# Mutations in a minibinder for a Lokiarchaeota Roadblock/LAMTOR2 protein

The target was a Roadblock/LAMTOR2 domain-containing protein from Candidatus Lokiarchaeota archaeon.

Target sequence: MSFDFRKIEQLLKDLASQTTGIQASALVSDLGLPIVSALPFKADEEIIAAMTAAIHNVSARSVVELKRGDLKQVLIEGEDGYLILKGAGQFVLSILADKSANLGMVFLVINKVATQIKNMK

Starting binder sequence: SSRKLFKRKIKVIVLSMIHKVKKGPSKEIAEEAIRELRELVKNDKDPAHKDMREKALELADIIEEVRDNINDPKEVEKLIKKLVKILHSIN

Predicted structure:
């Protein structure tokens, strides 16, 4: 069974077009390899994938070591917006959002998309 | 693009095998990945994918080594690192 990459690409594009504040998204492997992206700007996908995997993996280990359960998501707040990571099986969904984003809505939407990707087989 | 899709298929086949082997080493898991990579190459005729077809066959050969060494965790770990390096080299 194979993943439907056309559907994944559309899901990522829909995040930005249908959710206020979401600017970009990418799906990467937990080993730091880029899989699919919806970036409105030219970017080094290899660097984004490596950073995403590193942050996610350390975060997942940290919550287990500190007895906070399994990782739900990562939120990083910068001066100009948010980086949000959500595990989706063997993948990590990475989201860039600006300050206009409603984080509750963003978490809801990225959880739905991550579940759809996780359930693809 | 067709090239992007072909690259994605190669990456996910190998990454899925690595994920499954880490959870429970099995020759059948490695054999499935070998079959998928070789079928992908066999069914692809695009001249623009020639370099990718060569990479996919190289990956399949290394996965044969994973299969043949499935009960040696140190050797499997070494081979997985080699697979990941090749996956990073795919443009």
């Amino acid at each position: 069974m194979s993943f439907d990459f056309r559907k994944i690409e559309q899901l990522l594009k829909d995040l930005a077009s249908q959710t206020t504040g979401i600017q970009a998204s990418a799906l990467v492997s937990d080993l730091g390899l880029p899989i699919v992206s919806a970036l409105p700007f030219k970017a080094d996908e290899e660097i984004i994938a490596a950073m995403t995997a590193a942050i996610h993996n350390v975060s997942a280990r940290s919550v287990v070591e500190l007895k906070r359960g399994d990782l739900k998501q990562v939120l990083i707040e910068g001066e100009d917006g948010y980086l949000i990571l959500k595990g989706a099986g063997q993948f990590v969904l990475s989201i860039l959002a600006d300050k206009s984003a409603n984080l509750g809505m963003v978490f809801l939407v990225i959880n739905k998309v991550a579940t759809q990707i996780k359930n693809m087989k | 693009s067709s090239r992007k899709l072909f690259k994605r298929k190669i990456k996910v086949i190998v990454l899925s095998m690595i994920h499954k082997v880490k959870k429970g080493p099995s020759k059948e898991i490695a054999e499935e990945a070998i079959r998928e990579l070789r079928e992908l190459v066999k069914n692809d005729k695009d001249p623009a994918h020639k370099d990718m077809r060569e990479k996919a066959l190289e990956l399949a050969d290394i996965i044969e080594e994973v299969r043949d060494n499935i009960n040696d965790p140190k050797e499997v770990e070494k081979l997985i690192k080699k697979l990941v390096k090749i996956l990073h080299s795919i443009n």

All structures and binding outcomes here were computed, and none was measured.

## R8L/K11P

R8L/K11P, in the binder's first helix, had much lower predicted affinity than the starting design, which remained the parent. R8 had formed a salt bridge with target E9 and a hydrogen bond to the target I35 backbone, while K11 had bonded to the target P34 backbone. The mutant could not be placed reliably on the target. Leucine cannot make those polar contacts and proline disrupts helices, so either mutation could have been responsible.

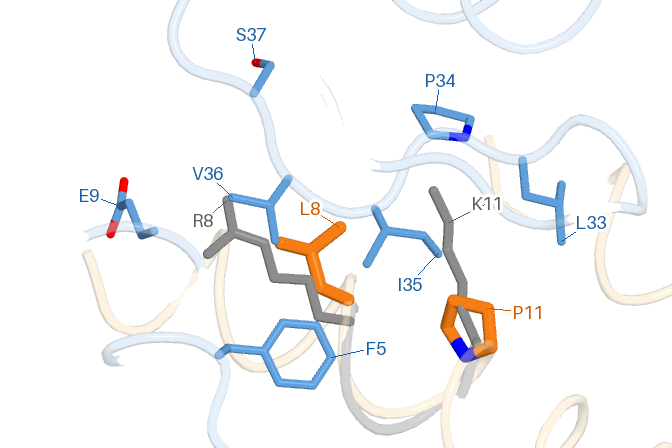
R8L/K11P near target F5, E9, P34 and I35, with old side chains in gray, new ones in orange and target residues in blue. Dashes in these pictures mark polar contacts in a single prediction; a bond that most other predictions lack is treated as absent in the text.

## K11L/L15T

Predicted affinity was higher for K11L/L15T, which became the parent. Within the first helix, L11 exchanged lysine's bond to the target P34 backbone for nonpolar contact with target I35. The smaller T15 kept target S29 and L31 but released L33. Binder H19 also gained a hydrogen bond to target D30, while binder V12 lost target I35. Leucine plausibly suited this hydrophobic patch, although the mutations were not tested separately.

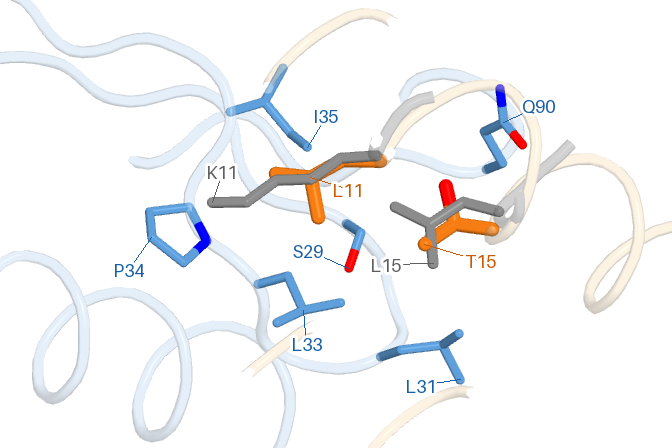
K11L/L15T with target S29, L31, L33, P34 and I35.

## R8Q/H19Q

R8Q/H19Q left predicted affinity essentially unchanged and was not retained. Q8 kept contact with target F5 and the bond to the I35 backbone, but lost V36 and the E9 salt bridge. Binder K4 paired with target E9 instead, possibly compensating. Farther along the helix, Q19 preserved histidine's hydrogen bond to target D30 and added one to the Q90 backbone.

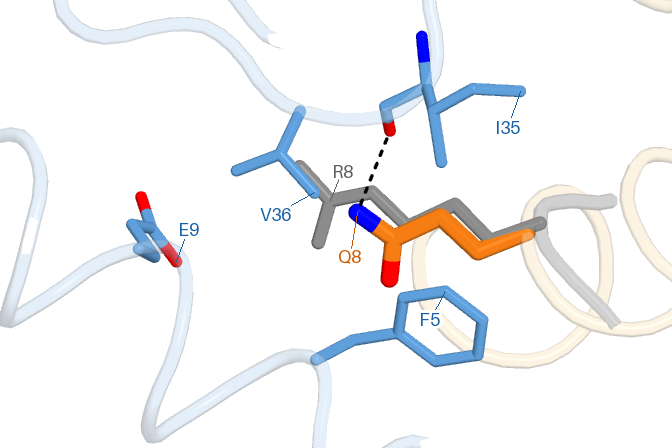
R8Q with target F5, E9, I35 and V36.

## K9P/I18R

K9P/I18R lowered predicted affinity, and the parent was kept. R18 stayed against target L31, as isoleucine had, and added a salt bridge to D30. Position 9 only grazed the target with either residue. However, binder L5, T15 and S16 lost their respective contacts with target F5, S29 and Q90. Proline lacks the backbone hydrogen-bond donor a helix needs and may have distorted this one.

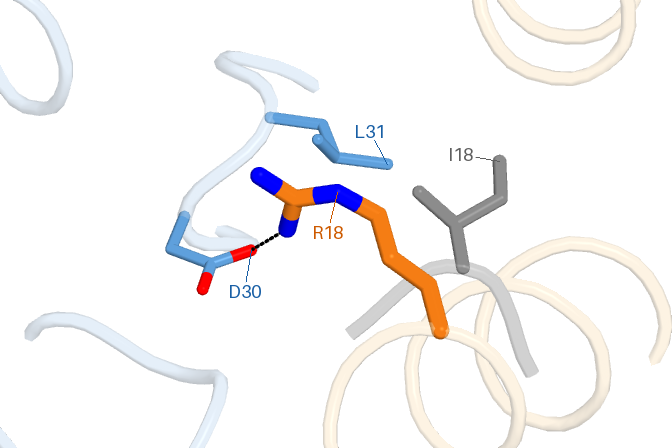
I18R with target D30 and L31.

## I18V/H88R

With I18V/H88R, predicted affinity rose, and both mutations were carried forward. V18 maintained contact with target L31. In the fourth helix, R88 lay against target L33, as histidine had, and also donated a hydrogen bond to the G32 backbone. Binder L11 and V84 gained target L33 and L31, respectively, while binder T15 shifted from target L31 to Q90 and binder S16 lost its bond to Q90. Better enclosure of the target's L31–L33 loop may explain the gain.

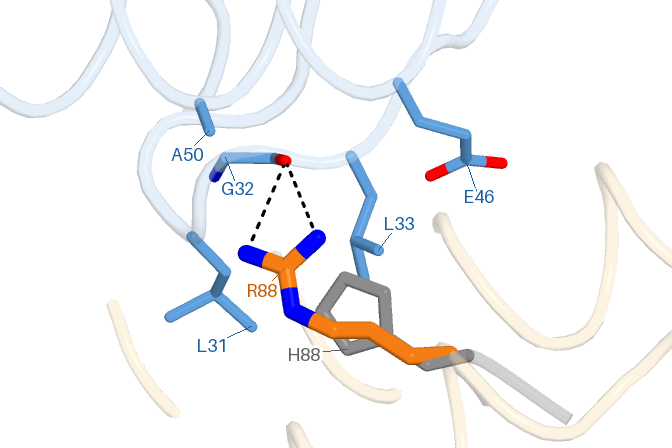
H88R with target L31, G32 and L33.

## S16T/L87M

S16T/L87M gave much higher predicted affinity and became the new parent. In the first helix, S16 had only brushed target Q90, whereas T16 formed a hydrogen bond with it. In the fourth, M87 rested on target L33, as leucine had. Threonine's branching may have held its hydroxyl in place, and flexible methionine may have fitted the loop better, but these modest contact changes did not fully explain so large a gain.

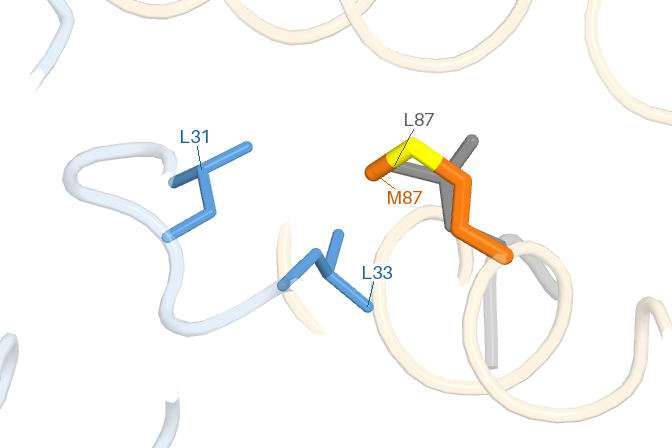
L87M with target L31 and L33.

## K9Y/V18F

Predicted affinity was lower for K9Y/V18F, which was discarded. Y9 reached target M1 and F5, where lysine had made only slight contact with F5. F18 kept valine's contact with target L31 and extended to D30, which also gained a salt bridge from binder K22. These added contacts did not explain the decline, although an aromatic ring beside an acidic group may have been unfavorable.

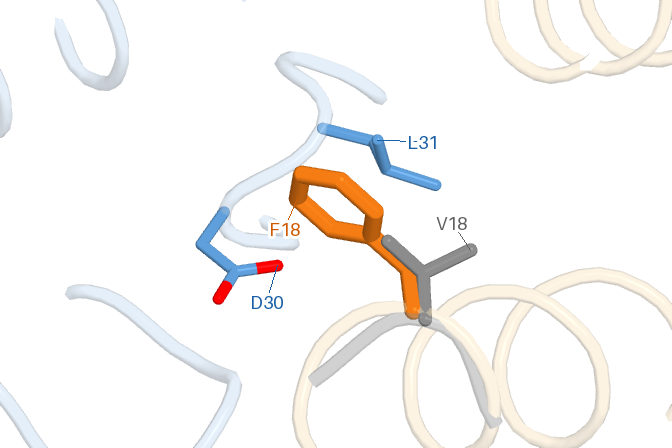
V18F with target D30 and L31.

## L5F/R8Y

L5F/R8Y reduced predicted affinity sharply, leaving the parent in place. The new binder phenylalanine kept leucine's contact with target F5 and also reached target R6. Y8 leaned on target F5 and I35 and retained the backbone hydrogen bond, but lost the E9 salt bridge. Binder K4 again paired with target E9, so charge loss alone seemed an insufficient explanation. The bulky rings may have fitted poorly.

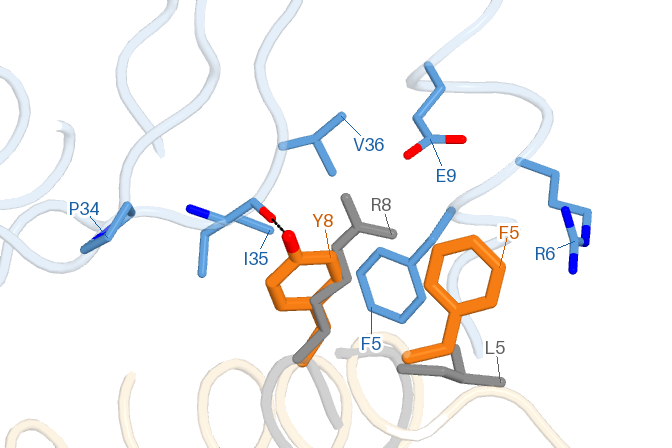
L5F/R8Y with target F5, R6, E9 and I35.

## T15P/H19W

The T15P/H19W mutant had far lower predicted affinity and was dropped. P15 kept target S29 but traded Q90 for L31. W19 lay against target G89 and Q90 without histidine's bond to D30, and binder L11 lost target L33. A proline in the middle of the main binding helix was a likely liability, though tryptophan's bulk could also have contributed.

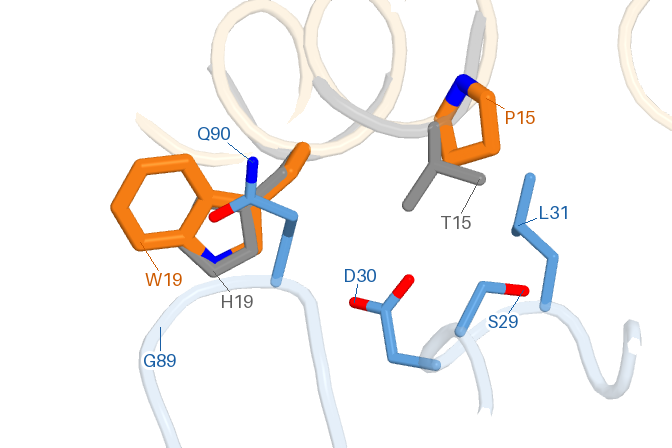
T15P/H19W with target S29, D30, L31, G89 and Q90.

## R8I/H19S

Predicted affinity fell steeply with R8I/H19S, so the parent stood. I8 touched target F5 and I35, but its nonpolar side chain could neither pair with E9 nor bond to the I35 backbone. The short S19 lost histidine's bond to target D30 and scarcely reached Q90. Removing polar contacts at both ends of the helix's binding face probably accounted for the loss.

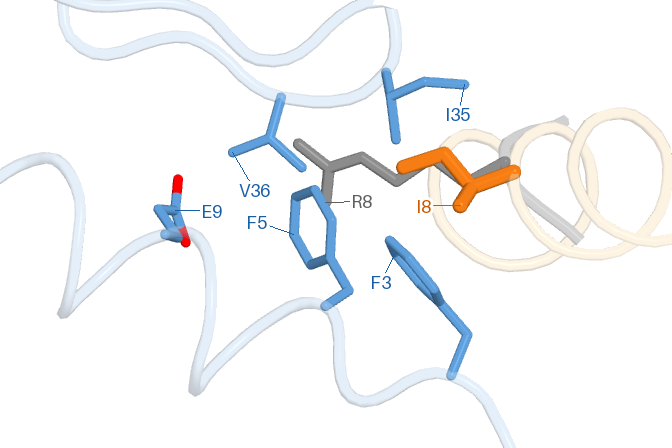
R8I with target F5, E9 and I35.

## L5R/E36Q

L5R/E36Q had lower predicted affinity and was not kept. Binder L5 had rested against target F5, but arginine made no lasting contact with the target. Neither did Q36, in the second helix, where glutamate had only grazed target M1. Binder V12 also lost target M1.

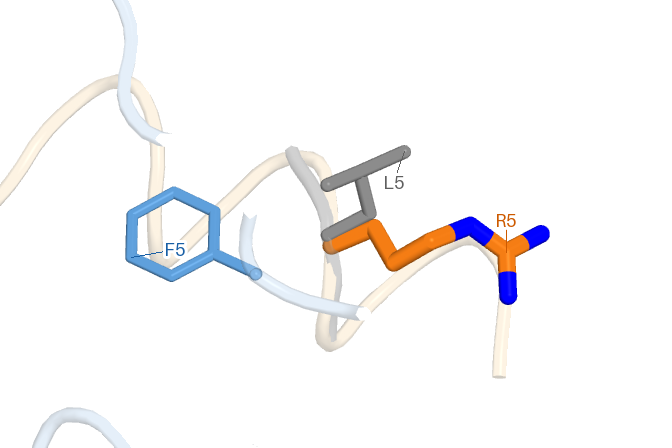
L5R with target F5.

## L5R/E36R

For L5R/E36R, predicted affinity was also lower, and the parent was unchanged. Neither arginine engaged the target consistently, and binder V12 again lost target M1. The similar result with a neutral or positive residue at position 36 pointed to the loss of leucine against target F5, although both mutants also lacked E36.

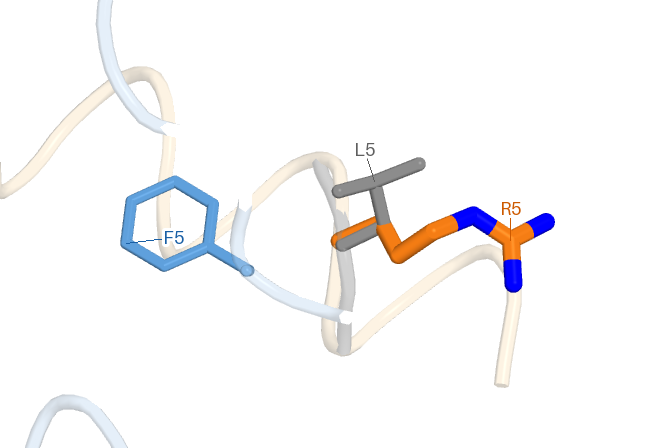
L5R beside target F5.

## T15H/V18L

T15H/V18L was set aside with much lower predicted affinity. H15 added target L31, F91 and a bond to the Q90 backbone to threonine's contacts. However, L18 held target L31 only loosely compared with valine, and binder L11 and V84 lost target L33 and L31, respectively. The larger side chains may have displaced the binder from this loop.

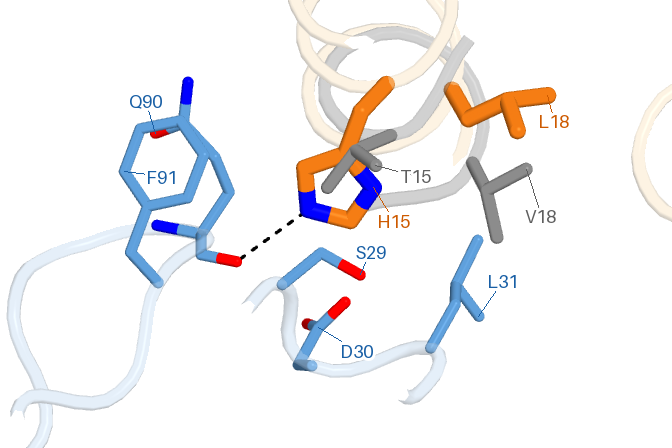
T15H/V18L with target S29, L31, Q90 and F91.

## K9L/R88N

Predicted affinity declined with K9L/R88N, and the mutant was not pursued. L9 made fuller contact with target F5 than lysine had, but N88 hardly reached target L33, and binder V12 lost target M1. Asparagine was probably too short to replace arginine's long aliphatic stem against L33.

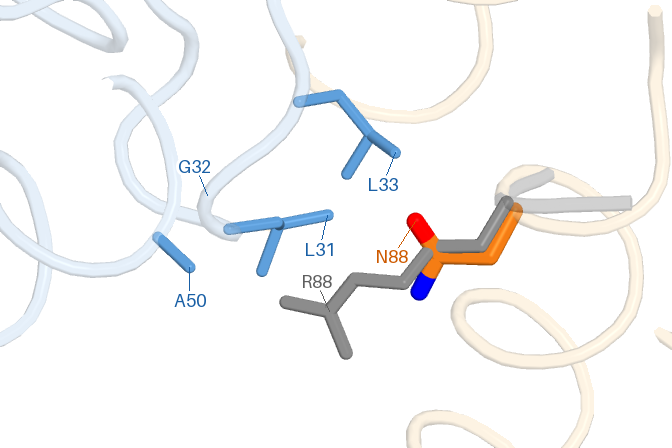
R88N with target L31, G32 and L33.

## R8K/V12L

R8K/V12L showed much lower predicted affinity and did not replace the parent. K8 kept target F5 and the I35 backbone bond but, despite its charge, lost the E9 salt bridge. L12 kept target F3, F5 and F91 but lost M1, and binder L11 lost both target L33 and I35. Since an earlier mutant had tolerated losing R8's salt bridge, crowding by the larger L12 was a plausible cause.

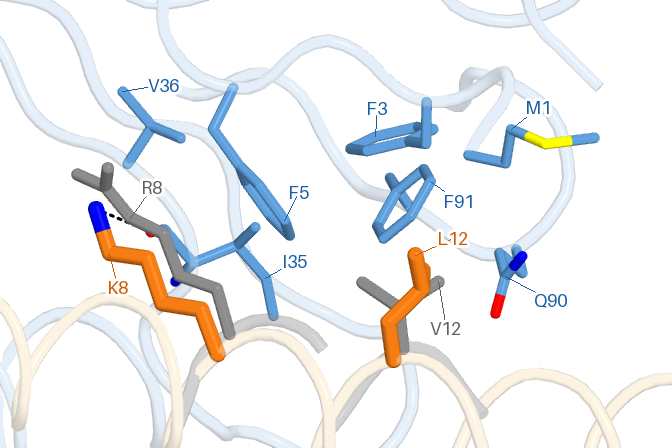
R8K/V12L with target M1, F3, F5, I35 and F91.

## H19F/E36M

Predicted affinity was about the same for H19F/E36M, and the parent was retained. F19 gave up histidine's bond to target D30 and lay against G89 and Q90. M36 made firmer contact with target M1 than glutamate had. Either the D30 bond mattered little or the new packing offset its loss.

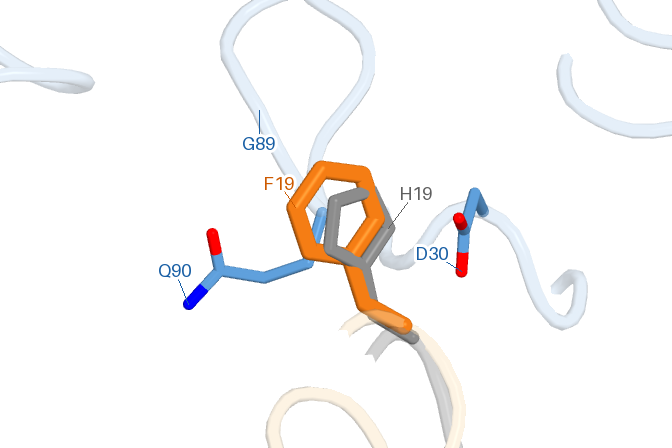
H19F with target D30, G89 and Q90.

## Final design

The best design carried K11L/L15T/S16T/I18V/L87M/H88R. Its interface was modelled with confidence, and its predicted affinity was much higher than that of the starting design.

Final binder sequence: SSRKLFKRKILVIVTTMVHKVKKGPSKEIAEEAIRELRELVKNDKDPAHKDMREKALELADIIEEVRDNINDPKEVEKLIKKLVKIMRSIN

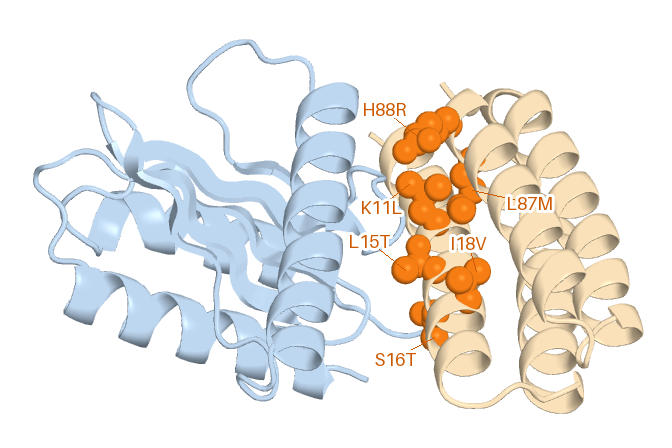
The final complex, with the target in pale blue, the binder in pale orange and side chains that differ from the start as orange spheres.

## Features favored by the target

Because mutations were made in pairs, preferences at individual positions remained inferences. The predictions favored compact hydrophobic residues along the binder's first helix: L5 against target F5, L11 against L33 and I35, V12 against M1, F3, F5 and F91, and V18 against L31. From the fourth helix, binder V84 met target L31, while the long side chains of binder M87 and R88 covered target L33.

Polar contacts flanked this core. Binder K7 paired with target E46, and binder R8 engaged target E9 and the I35 backbone. Threonines at binder positions 15 and 16 suited target S29 and Q90. Binder H19 bonded to target D30, although glutamine and phenylalanine were each tolerated there alongside a second mutation.

The predictions disfavored mutants with proline in the first helix, arginine at position 5, hydrophobic or aromatic residues at position 8, or a short side chain at 19 or 88. They also disfavored those that enlarged V12, T15 or V18, even when the larger residue added contacts.